Interviewer: The target is an ESAT-6-like protein from Bacillaceae: MDSNHVTDLARKYADASEKVKDSEFAIRNIAMREISSWSGKTREQFDQEFQDMLKKYNWFAQELLETSGQLHKAAALIEQTNAEIAAAERAKELASNNLSCKKPTTA

The starting design is a 78-residue minibinder: MKKKKKLSSLTRKELQELEEEEQLRQARRRLRNSIQRQQNMMKWFSAAAPKDGPDAKAWAKVIKIMKKTMKKMKKIRI

In silico complex, binder last:
Amino acid sequence: MDSNHVTDLARKYADASEKVKDSEFAIRNIAMREISSWSGKTREQFDQEFQDMLKKYNWFAQELLETSGQLHKAAALIEQTNAEIAAAERAKELASNNLSCKKPTTA
Amino acid sequence: MKKKKKLSSLTRKELQELEEEEQLRQARRRLRNSIQRQQNMMKWFSAAAPKDGPDAKAWAKVIKIMKKTMKKMKKIRI
């Protein structure tokens, strides 16, 4: 009904995507600056899972941005449908006004 | 099956409202599923992270950021 509501939600999802990217960057900085390198299988396995986690954060941000885009498209379709409905109503009014002898039977 | 003989079909406006509700439902579902995946990953990381030693405080900071991020995502109301 209200494309403004859908557009507002789309902006919230885009904003959320940006916040996830900011969190990923903050996590990378902690790893680079505050986590010392130490040897051992446990550290290597943990580091591999950590990198996999960062990839999943990136995918999360991508999903949020994609959902934002889909909501923008939905808002545009709502606006287009409203314009089509308004145009159809005007055409009916014109046809009714122009035909004094005949009633509008087409639409 | 509908039995209302003199009722008009759904208007264009009513169909548009149904489409809007479906798009919102899909957005909520995607967010919920994404949050669930991230929650599962965070639980694994919390269990696996070093609990003592020189890196433990840094890993605790990482986990805190993850939890804060998830709280923000759960606040997105649709």

How does it sit?

Designer: Two binder helices lie along the target's helices, covering hydrophobic target residues such as Tyr13, Ile27, Phe46, Met53 and Phe60, with salt bridges nearby. All structures and binding effects here are computed, not measured.

Interviewer: With that as the template, does p.Gln23Ile, p.Ser34Ala and p.Val62Ile together give stronger binding?

Designer: Gln23 touches target Ala74, Ser34 meets target Phe60 and Glu63, and Val62 rests on target Ile27 and Ile30. Yes, stronger binding is predicted, and this becomes the template. The packing partners stay, while target Glu63 trades its hydrogen bond with binder Ser34 for a salt bridge with binder Arg30. Fuller hydrophobic packing may help.

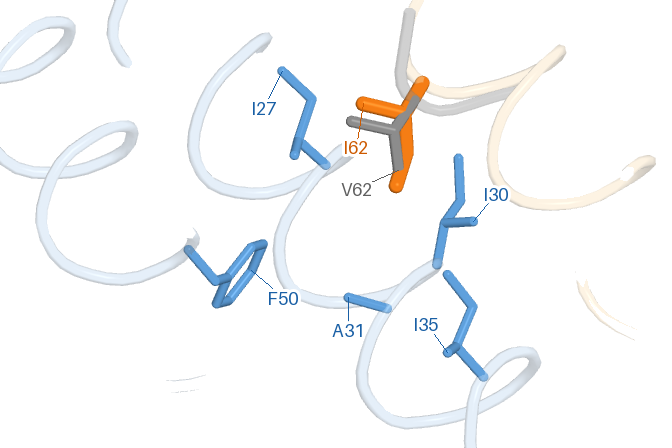
The p.Val62Ile swap near target Ile27 and Ile30, with the old side chain gray, the new orange and target residues blue. Here and below, any dashes link polar atoms that lie close in one sampled model; only those that persist from model to model count as bonds in the text.

Interviewer: How would binding shift with p.Arg12Tyr and p.Thr69Tyr?

Designer: Arg12 pairs with target Glu84, and Thr69 hydrogen-bonds to target Ser23. It would likely weaken sharply, so the template stays. No reliable pose emerges; tyrosine may be too bulky for threonine's place.

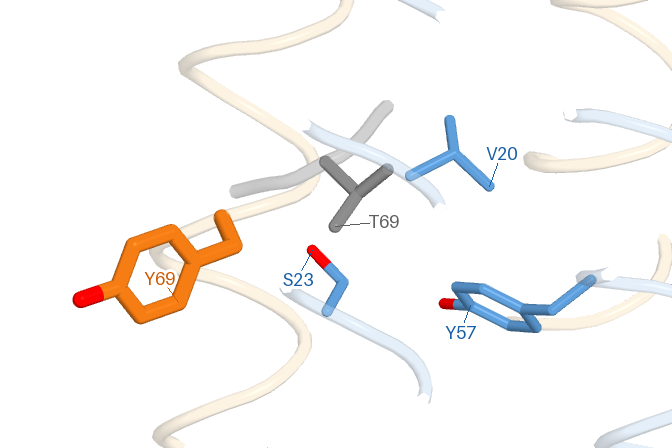
The p.Thr69Tyr swap, overlaid on the earlier pose, near target Val20, Ser23 and Tyr57.

Interviewer: Identify the impact of p.Glu20Trp, p.Asp55Asn and p.Ile78Val.

Designer: Glu20 touches target Met1 and Ile78, Asp55 meets target Ile35, and the binder's Ile78 grazes target Tyr13. Predicted binding strength drops steeply. The placement is uncertain, so blaming tryptophan's bulk is only a guess.

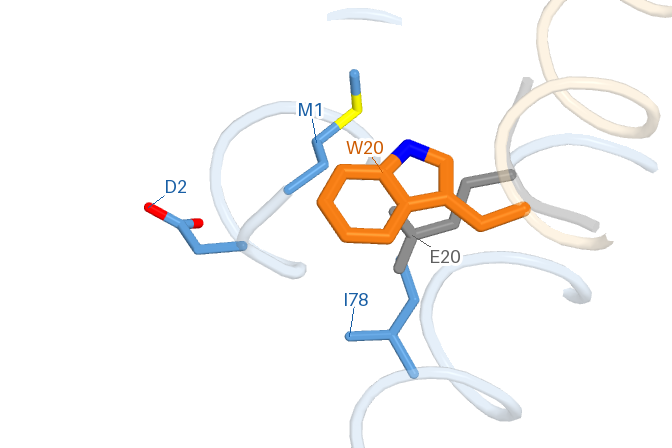
The p.Glu20Trp swap, overlaid on the earlier pose, near target Met1 and Ile78.

Interviewer: What affinity change is expected for p.Ala34Ser, p.Ala58Ile and p.Lys61Gly?

Designer: Ala34 touches target Phe60, Ala58 sits against target Glu34 and Ile35, and Lys61 pairs with that glutamate. A large decrease is expected, with no dependable pose. Glycine and branched isoleucine may destabilize the second helix.

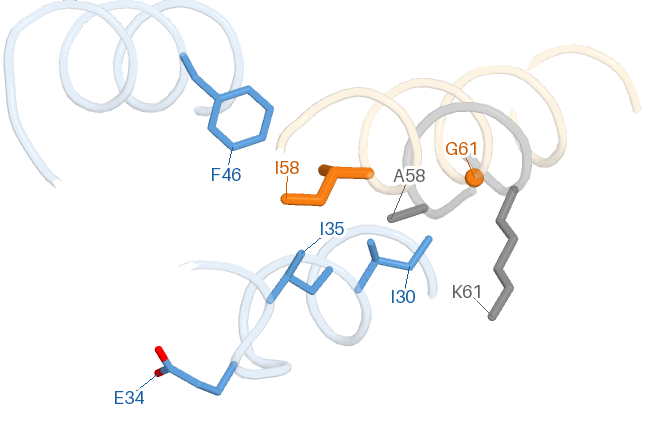
Swaps p.Ala58Ile and p.Lys61Gly near target Ile30, Glu34 and Ile35.

Interviewer: Is the p.Leu24Ile, p.Gln38Asn and p.Trp44Glu variant a better binder than the template?

Designer: Leu24 touches target Met1, Gln38 target Lys56 and Phe60, and Trp44 target Glu49. No, it is predicted to be poorer. Ile24 shifts to target Leu9, Asn38 keeps only target Phe60, and Glu44 has no lasting partner. Shorter reach at position 38 may contribute.

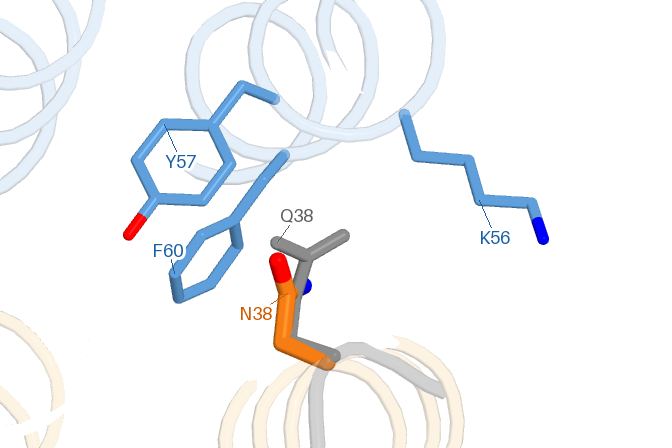
The p.Gln38Asn swap near target Lys56, Tyr57 and Phe60.

Interviewer: Do p.Gln16Arg and p.Gln38His bring stronger binding?

Designer: Gln16 lies against target Thr81, and Gln38 against target Lys56 and Phe60. Yes, modelled binding is stronger, and both carry forward. Arg16 lines target Leu77 and Gln80, hydrogen-bonds to target Thr81 and takes over target Glu84 from binder Arg12. His38 hydrogen-bonds to target Tyr57 beside Phe60. Both seem to combine packing with well-placed polar groups.

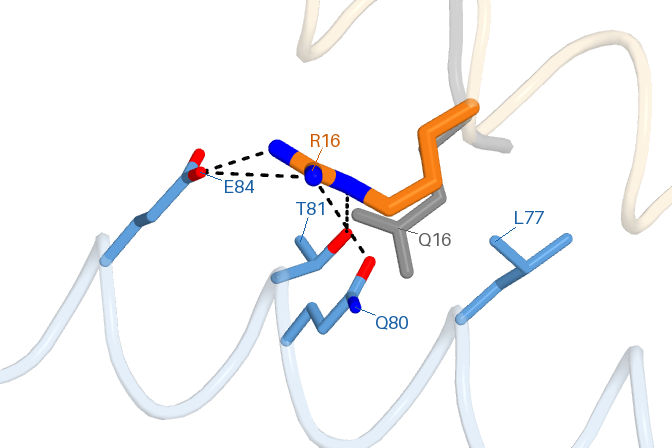
The p.Gln16Arg swap near target Thr81 and Glu84, with the old binder overlaid on the new pose.

Interviewer: How would binding shift with p.Lys13Arg, p.Met41Asn and p.Trp59Tyr?

Designer: Lys13 touches target Thr81; Met41 spans target Met53, Lys56, Tyr57 and Phe60; Trp59 covers target Ile35, Phe46 and Phe50. It would likely weaken greatly. Arg13 skims target Ile85, Asn41 retains only target Lys56, Tyr59 loses target Phe50, and binder His38 loses its hydrogen bond. The losses may add up, but none is isolated.

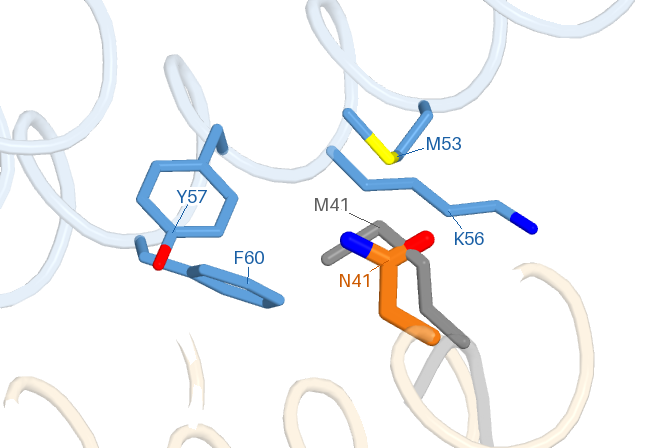
The p.Met41Asn swap near target Met53, Lys56, Tyr57 and Phe60.

Interviewer: What is the impact of p.Ile23Phe, p.Ala48Leu, p.Thr69Glu and p.Ile76Glu?

Designer: Ile23 nestles by target Leu71 and Ala74, Ala48 brushes target Phe46, Thr69 meets target Val20, Ser23 and Tyr57, and Ile76 covers target Lys12, Tyr13 and Ala16. Computed binding strength falls heavily, and no pose is convincing. Burying negative charges at 69 and 76 is plausibly costly.

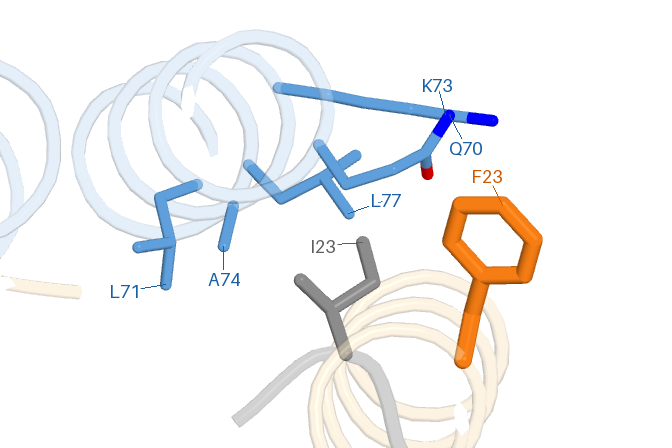
The p.Ile23Phe swap, overlaid on the earlier pose, near target Leu71 and Ala74.

Interviewer: What affinity change do you expect from p.Arg30Tyr, p.Leu31Lys and p.Ile76Arg?

Designer: Arg30 bridges target Glu63 and Glu66, while Leu31 and Ile76 both contact target Tyr13. A large predicted decrease. The pose is unresolved, but tyrosine cannot form those salt bridges, and charges probably suit the aromatic patch poorly.

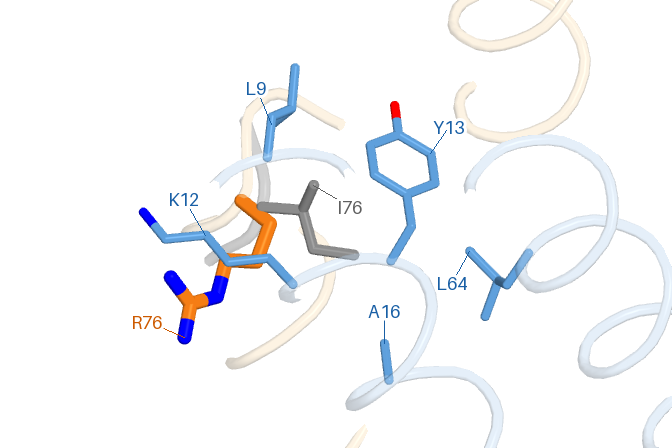
The p.Ile76Arg swap, overlaid on the earlier pose, near target Lys12, Tyr13 and Ala16.

Interviewer: Is the p.Ala27Val, p.Leu31Phe and p.Arg37Gln variant a better binder?

Designer: Ala27 meets target Tyr13 and Leu71, Leu31 target Tyr13, and Arg37 target Trp59 and Phe60. No, it is modelled as far poorer. Val27 gains target Thr67 but loses the backbone hydrogen bond to target Tyr13, Phe31 adds target Leu64, and Gln37 loses target Phe60. Crowding around the tyrosine is possible.

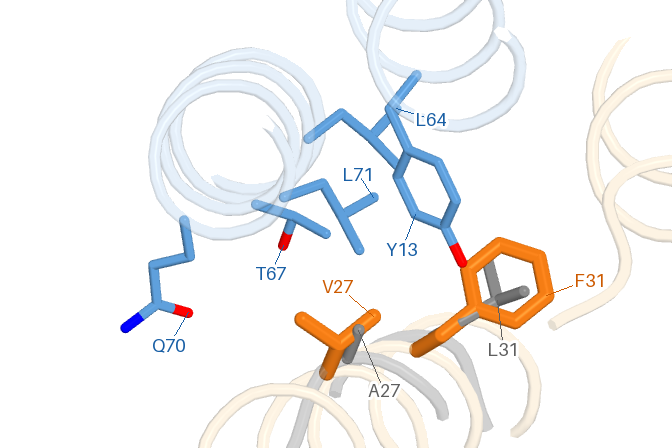
Swaps p.Ala27Val and p.Leu31Phe near target Tyr13, Leu64 and Leu71.

Interviewer: Does p.Ala27Val with p.Ala34Met and p.Ile65Gln strengthen binding?

Designer: Ala27 sits as before, Ala34 grazes target Phe60, and Ile65 covers target Ser23, Ala26 and Ile27. No; predicted binding roughly matches the template, which stays. Val27 contacts target Tyr13, Thr67 and Leu71, Met34 reaches target Phe60, Glu63 and Leu64, and Gln65 loses target Ser23. Gains may offset losses, and valine at 27 appears tolerable here.

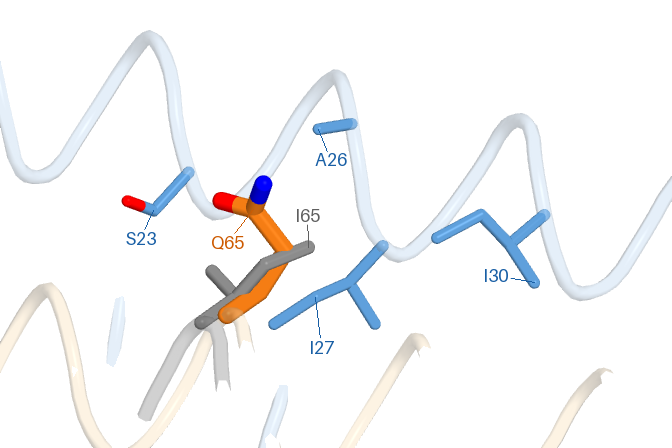
The p.Ile65Gln swap near target Ser23, Ala26 and Ile27.

Interviewer: How would binding respond to p.Glu20Lys, p.Phe45Met and p.Ala48Lys?

Designer: Glu20 touches target Leu77 and Ile78; Phe45 covers target Phe46, Glu49, Phe50 and Met53; Ala48 skims target Phe46. It would probably not shift. Lys20 keeps target Ile78, Met45 keeps target Phe50 and Met53, and Lys48 pairs with target Glu49, perhaps compensating for the lost ring.

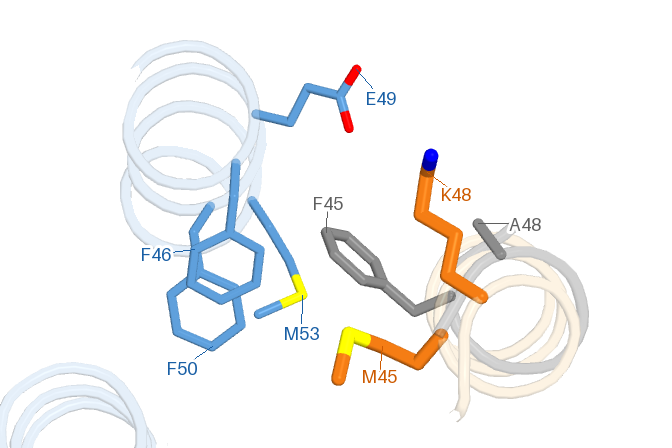
Swaps p.Phe45Met and p.Ala48Lys near target Phe46, Glu49 and Met53.

Interviewer: Identify the impact of p.Glu19Asp and p.Ala27Gly.

Designer: Glu19 forms a salt bridge with target Lys73, and Ala27 leans on target Leu71. Predicted binding strength decreases. Both contacts vanish, though the backbone bond to target Tyr13 survives. The shorter residues probably cannot reach, and glycine may loosen the helix.

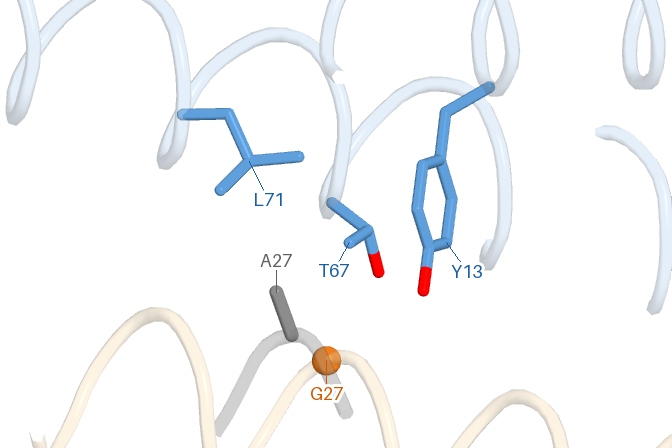
The p.Ala27Gly swap near target Tyr13, Thr67 and Leu71.

Interviewer: What is the expected affinity change for p.Lys13Asn, p.Ala58Asn and p.Lys72Tyr?

Designer: Lys13 touches target Thr81, Ala58 meets target Glu34 and Ile35, and Lys72 pairs with target Asp15. None to speak of is predicted. Asn13 keeps its partner, Asn58 moves to target Ile30, and Tyr72 rests on target Lys19. Binder positions 61 and 72 lose their salt bridges, suggesting these contribute little.

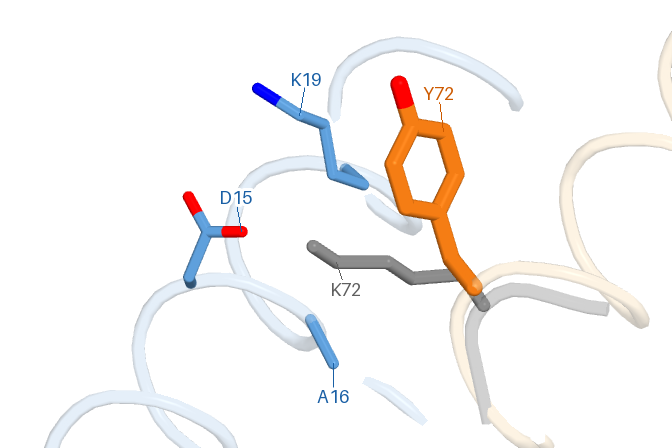
The p.Lys72Tyr swap near target Asp15, Ala16 and Lys19.

Interviewer: Do p.Leu15Ile, p.Glu20Ala, p.Met41Asn and p.Trp44Asp make a better binder?

Designer: Leu15 has no stable partner, Glu20 meets target Leu77 and Ile78, Met41 spans the patch around target Tyr57, and Trp44 touches target Phe46 and Glu49. No, the predictions are on par. Ile15 stays free, Ala20 meets target Ala74 and Ile78, Asn41 keeps target Met53 and Lys56, and Asp44 grazes that lysine. The contacts don't explain why losing packing costs so little.

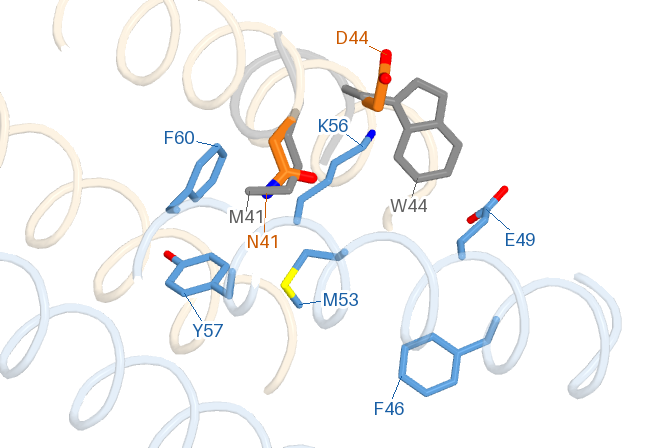
Swaps p.Met41Asn and p.Trp44Asp near target Glu49, Met53 and Lys56.

Interviewer: Do p.Glu20Ala, p.Asp55Ile, p.Trp59Tyr and p.Lys61Leu bring stronger binding?

Designer: Glu20 touches target Leu77 and Ile78, Asp55 target Ile35, Trp59 target Ile35, Phe46 and Phe50, and Lys61 target Ile30 and Glu34. Yes, computed binding strengthens, making this the template. Ile55 fits among target Ile35, Trp38, Thr42, Arg43 and Phe46. Ala20 adds target Ala74, Tyr59 keeps only target Phe46, and Leu61 retains lysine's packing without its salt bridge. Replacing an acid beside hydrophobic residues probably helps, though the credit cannot be separated.

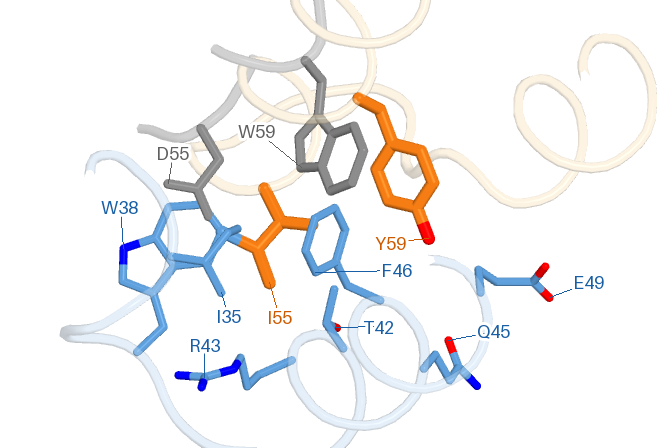
Swaps p.Asp55Ile and p.Trp59Tyr near target Ile35, Trp38 and Phe46.

Interviewer: How would binding shift with p.Ala20Val, p.Glu21Gln, p.Arg30Glu and p.Ile76Leu?

Designer: Ala20 meets target Ala74, Leu77 and Ile78, Glu21 brushes target Met1, Arg30 bonds with target Glu63, Glu66 and Thr67, and Ile76 covers target Lys12, Tyr13 and Ala16. It would likely weaken sharply. Val20 and Gln21 contact target Met1, and Leu76 keeps isoleucine's partners. Glu30 faces target Glu63, so repulsion is the likeliest cause.

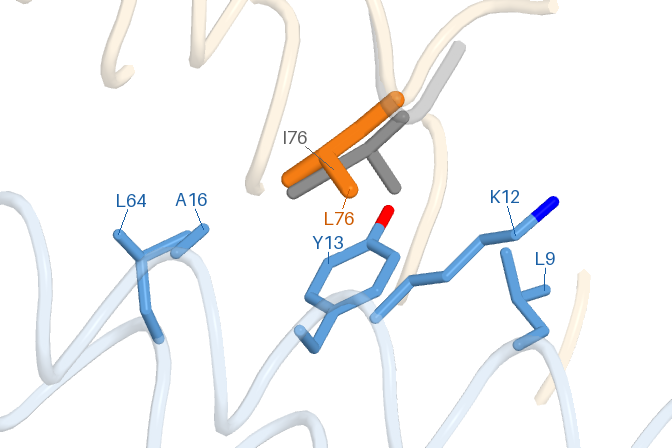
The p.Ile76Leu swap near target Lys12, Tyr13 and Ala16.

Interviewer: What is the impact of p.Glu17Gln, p.Glu19Asp, p.Ala27Leu and p.Ile62Glu?

Designer: Glu17 touches target Thr81, Glu19 target Lys73, Ala27 target Tyr13 and Leu71, and Ile62 target Ile27, Ile30, Phe46 and Met53. Modelled binding strength decreases greatly, leaving no trustworthy pose. Glu62 would probably bury a charge, and Leu27 may overfill its space.

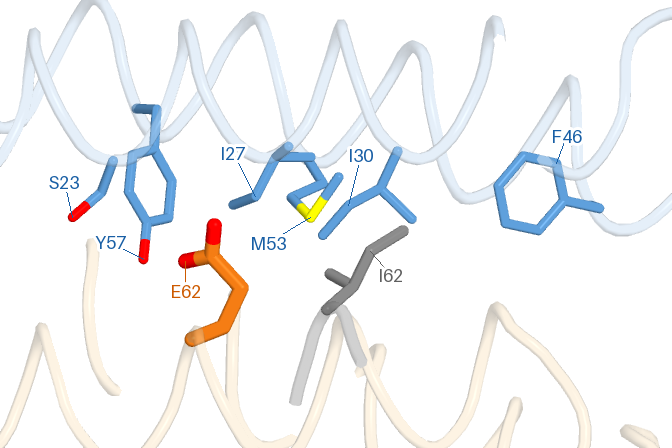
The p.Ile62Glu swap, overlaid on the earlier pose, near target Ile27, Ile30, Phe46 and Met53.

Interviewer: What affinity change is expected for p.Glu17His and p.Ile76Trp?

Designer: Glu17 rests on target Thr81, and Ile76 on target Lys12, Tyr13 and Ala16. A large decrease is expected. His17 disengages, Trp76 exchanges target Tyr13 for Lys19, and binder Arg30 and Thr69 lose hydrogen bonds to target Thr67 and Tyr57. The large ring may disturb how the helices sit.

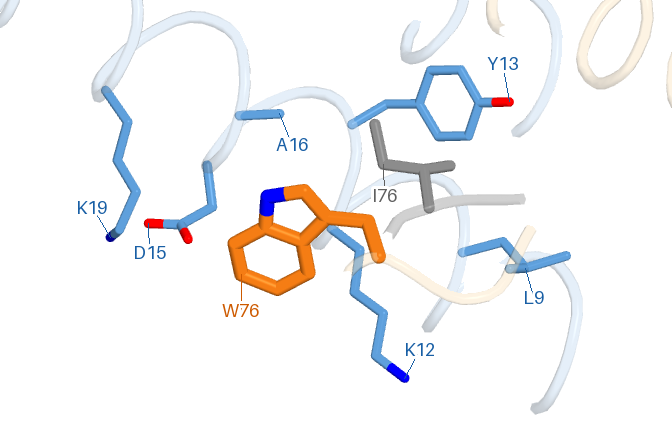
The p.Ile76Trp swap near target Lys12, Tyr13, Ala16 and Lys19.

Interviewer: Which design is best overall?

Designer: The one combining p.Gln16Arg, p.Glu20Ala, p.Gln23Ile, p.Ser34Ala, p.Gln38His, p.Asp55Ile, p.Trp59Tyr, p.Lys61Leu and p.Val62Ile. It is predicted to bind far better than the start, with a confidently modelled interface. Its sequence is: MKKKKKLSSLTRKELRELEAEEILRQARRRLRNAIQRHQNMMKWFSAAAPKDGPIAKAYALIIKIMKKTMKKMKKIRI

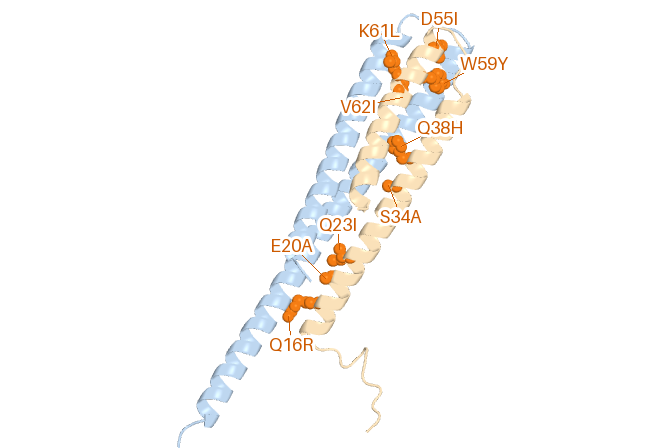
The final complex, with the target pale blue, the binder pale orange and side chains changed from the start as orange spheres.

Interviewer: What does this target want from a binder?

Designer: The predictions favor hydrophobic side chains of moderate size: binder Ile23 by target Ala74, Ile55 by target Trp38, Ile62 by target Ile27, and Leu31 and Ile76 by target Tyr13. Compact residues suit binder positions 20, 27 and 69. They also favor well-matched polar groups: binder Arg16 at target Glu84, Glu19 at target Lys73, Arg30 at target Glu63 and Glu66, and His38 at target Tyr57. Binder positions 45, 65 and 72 seem more forgiving.

Because the swaps come in groups, each preference is an inference. Still, the predictions argue against an acid at binder position 30, acids at 62 and 69, either charge at 76, large rings at 69 or 76, and glycine within the helices.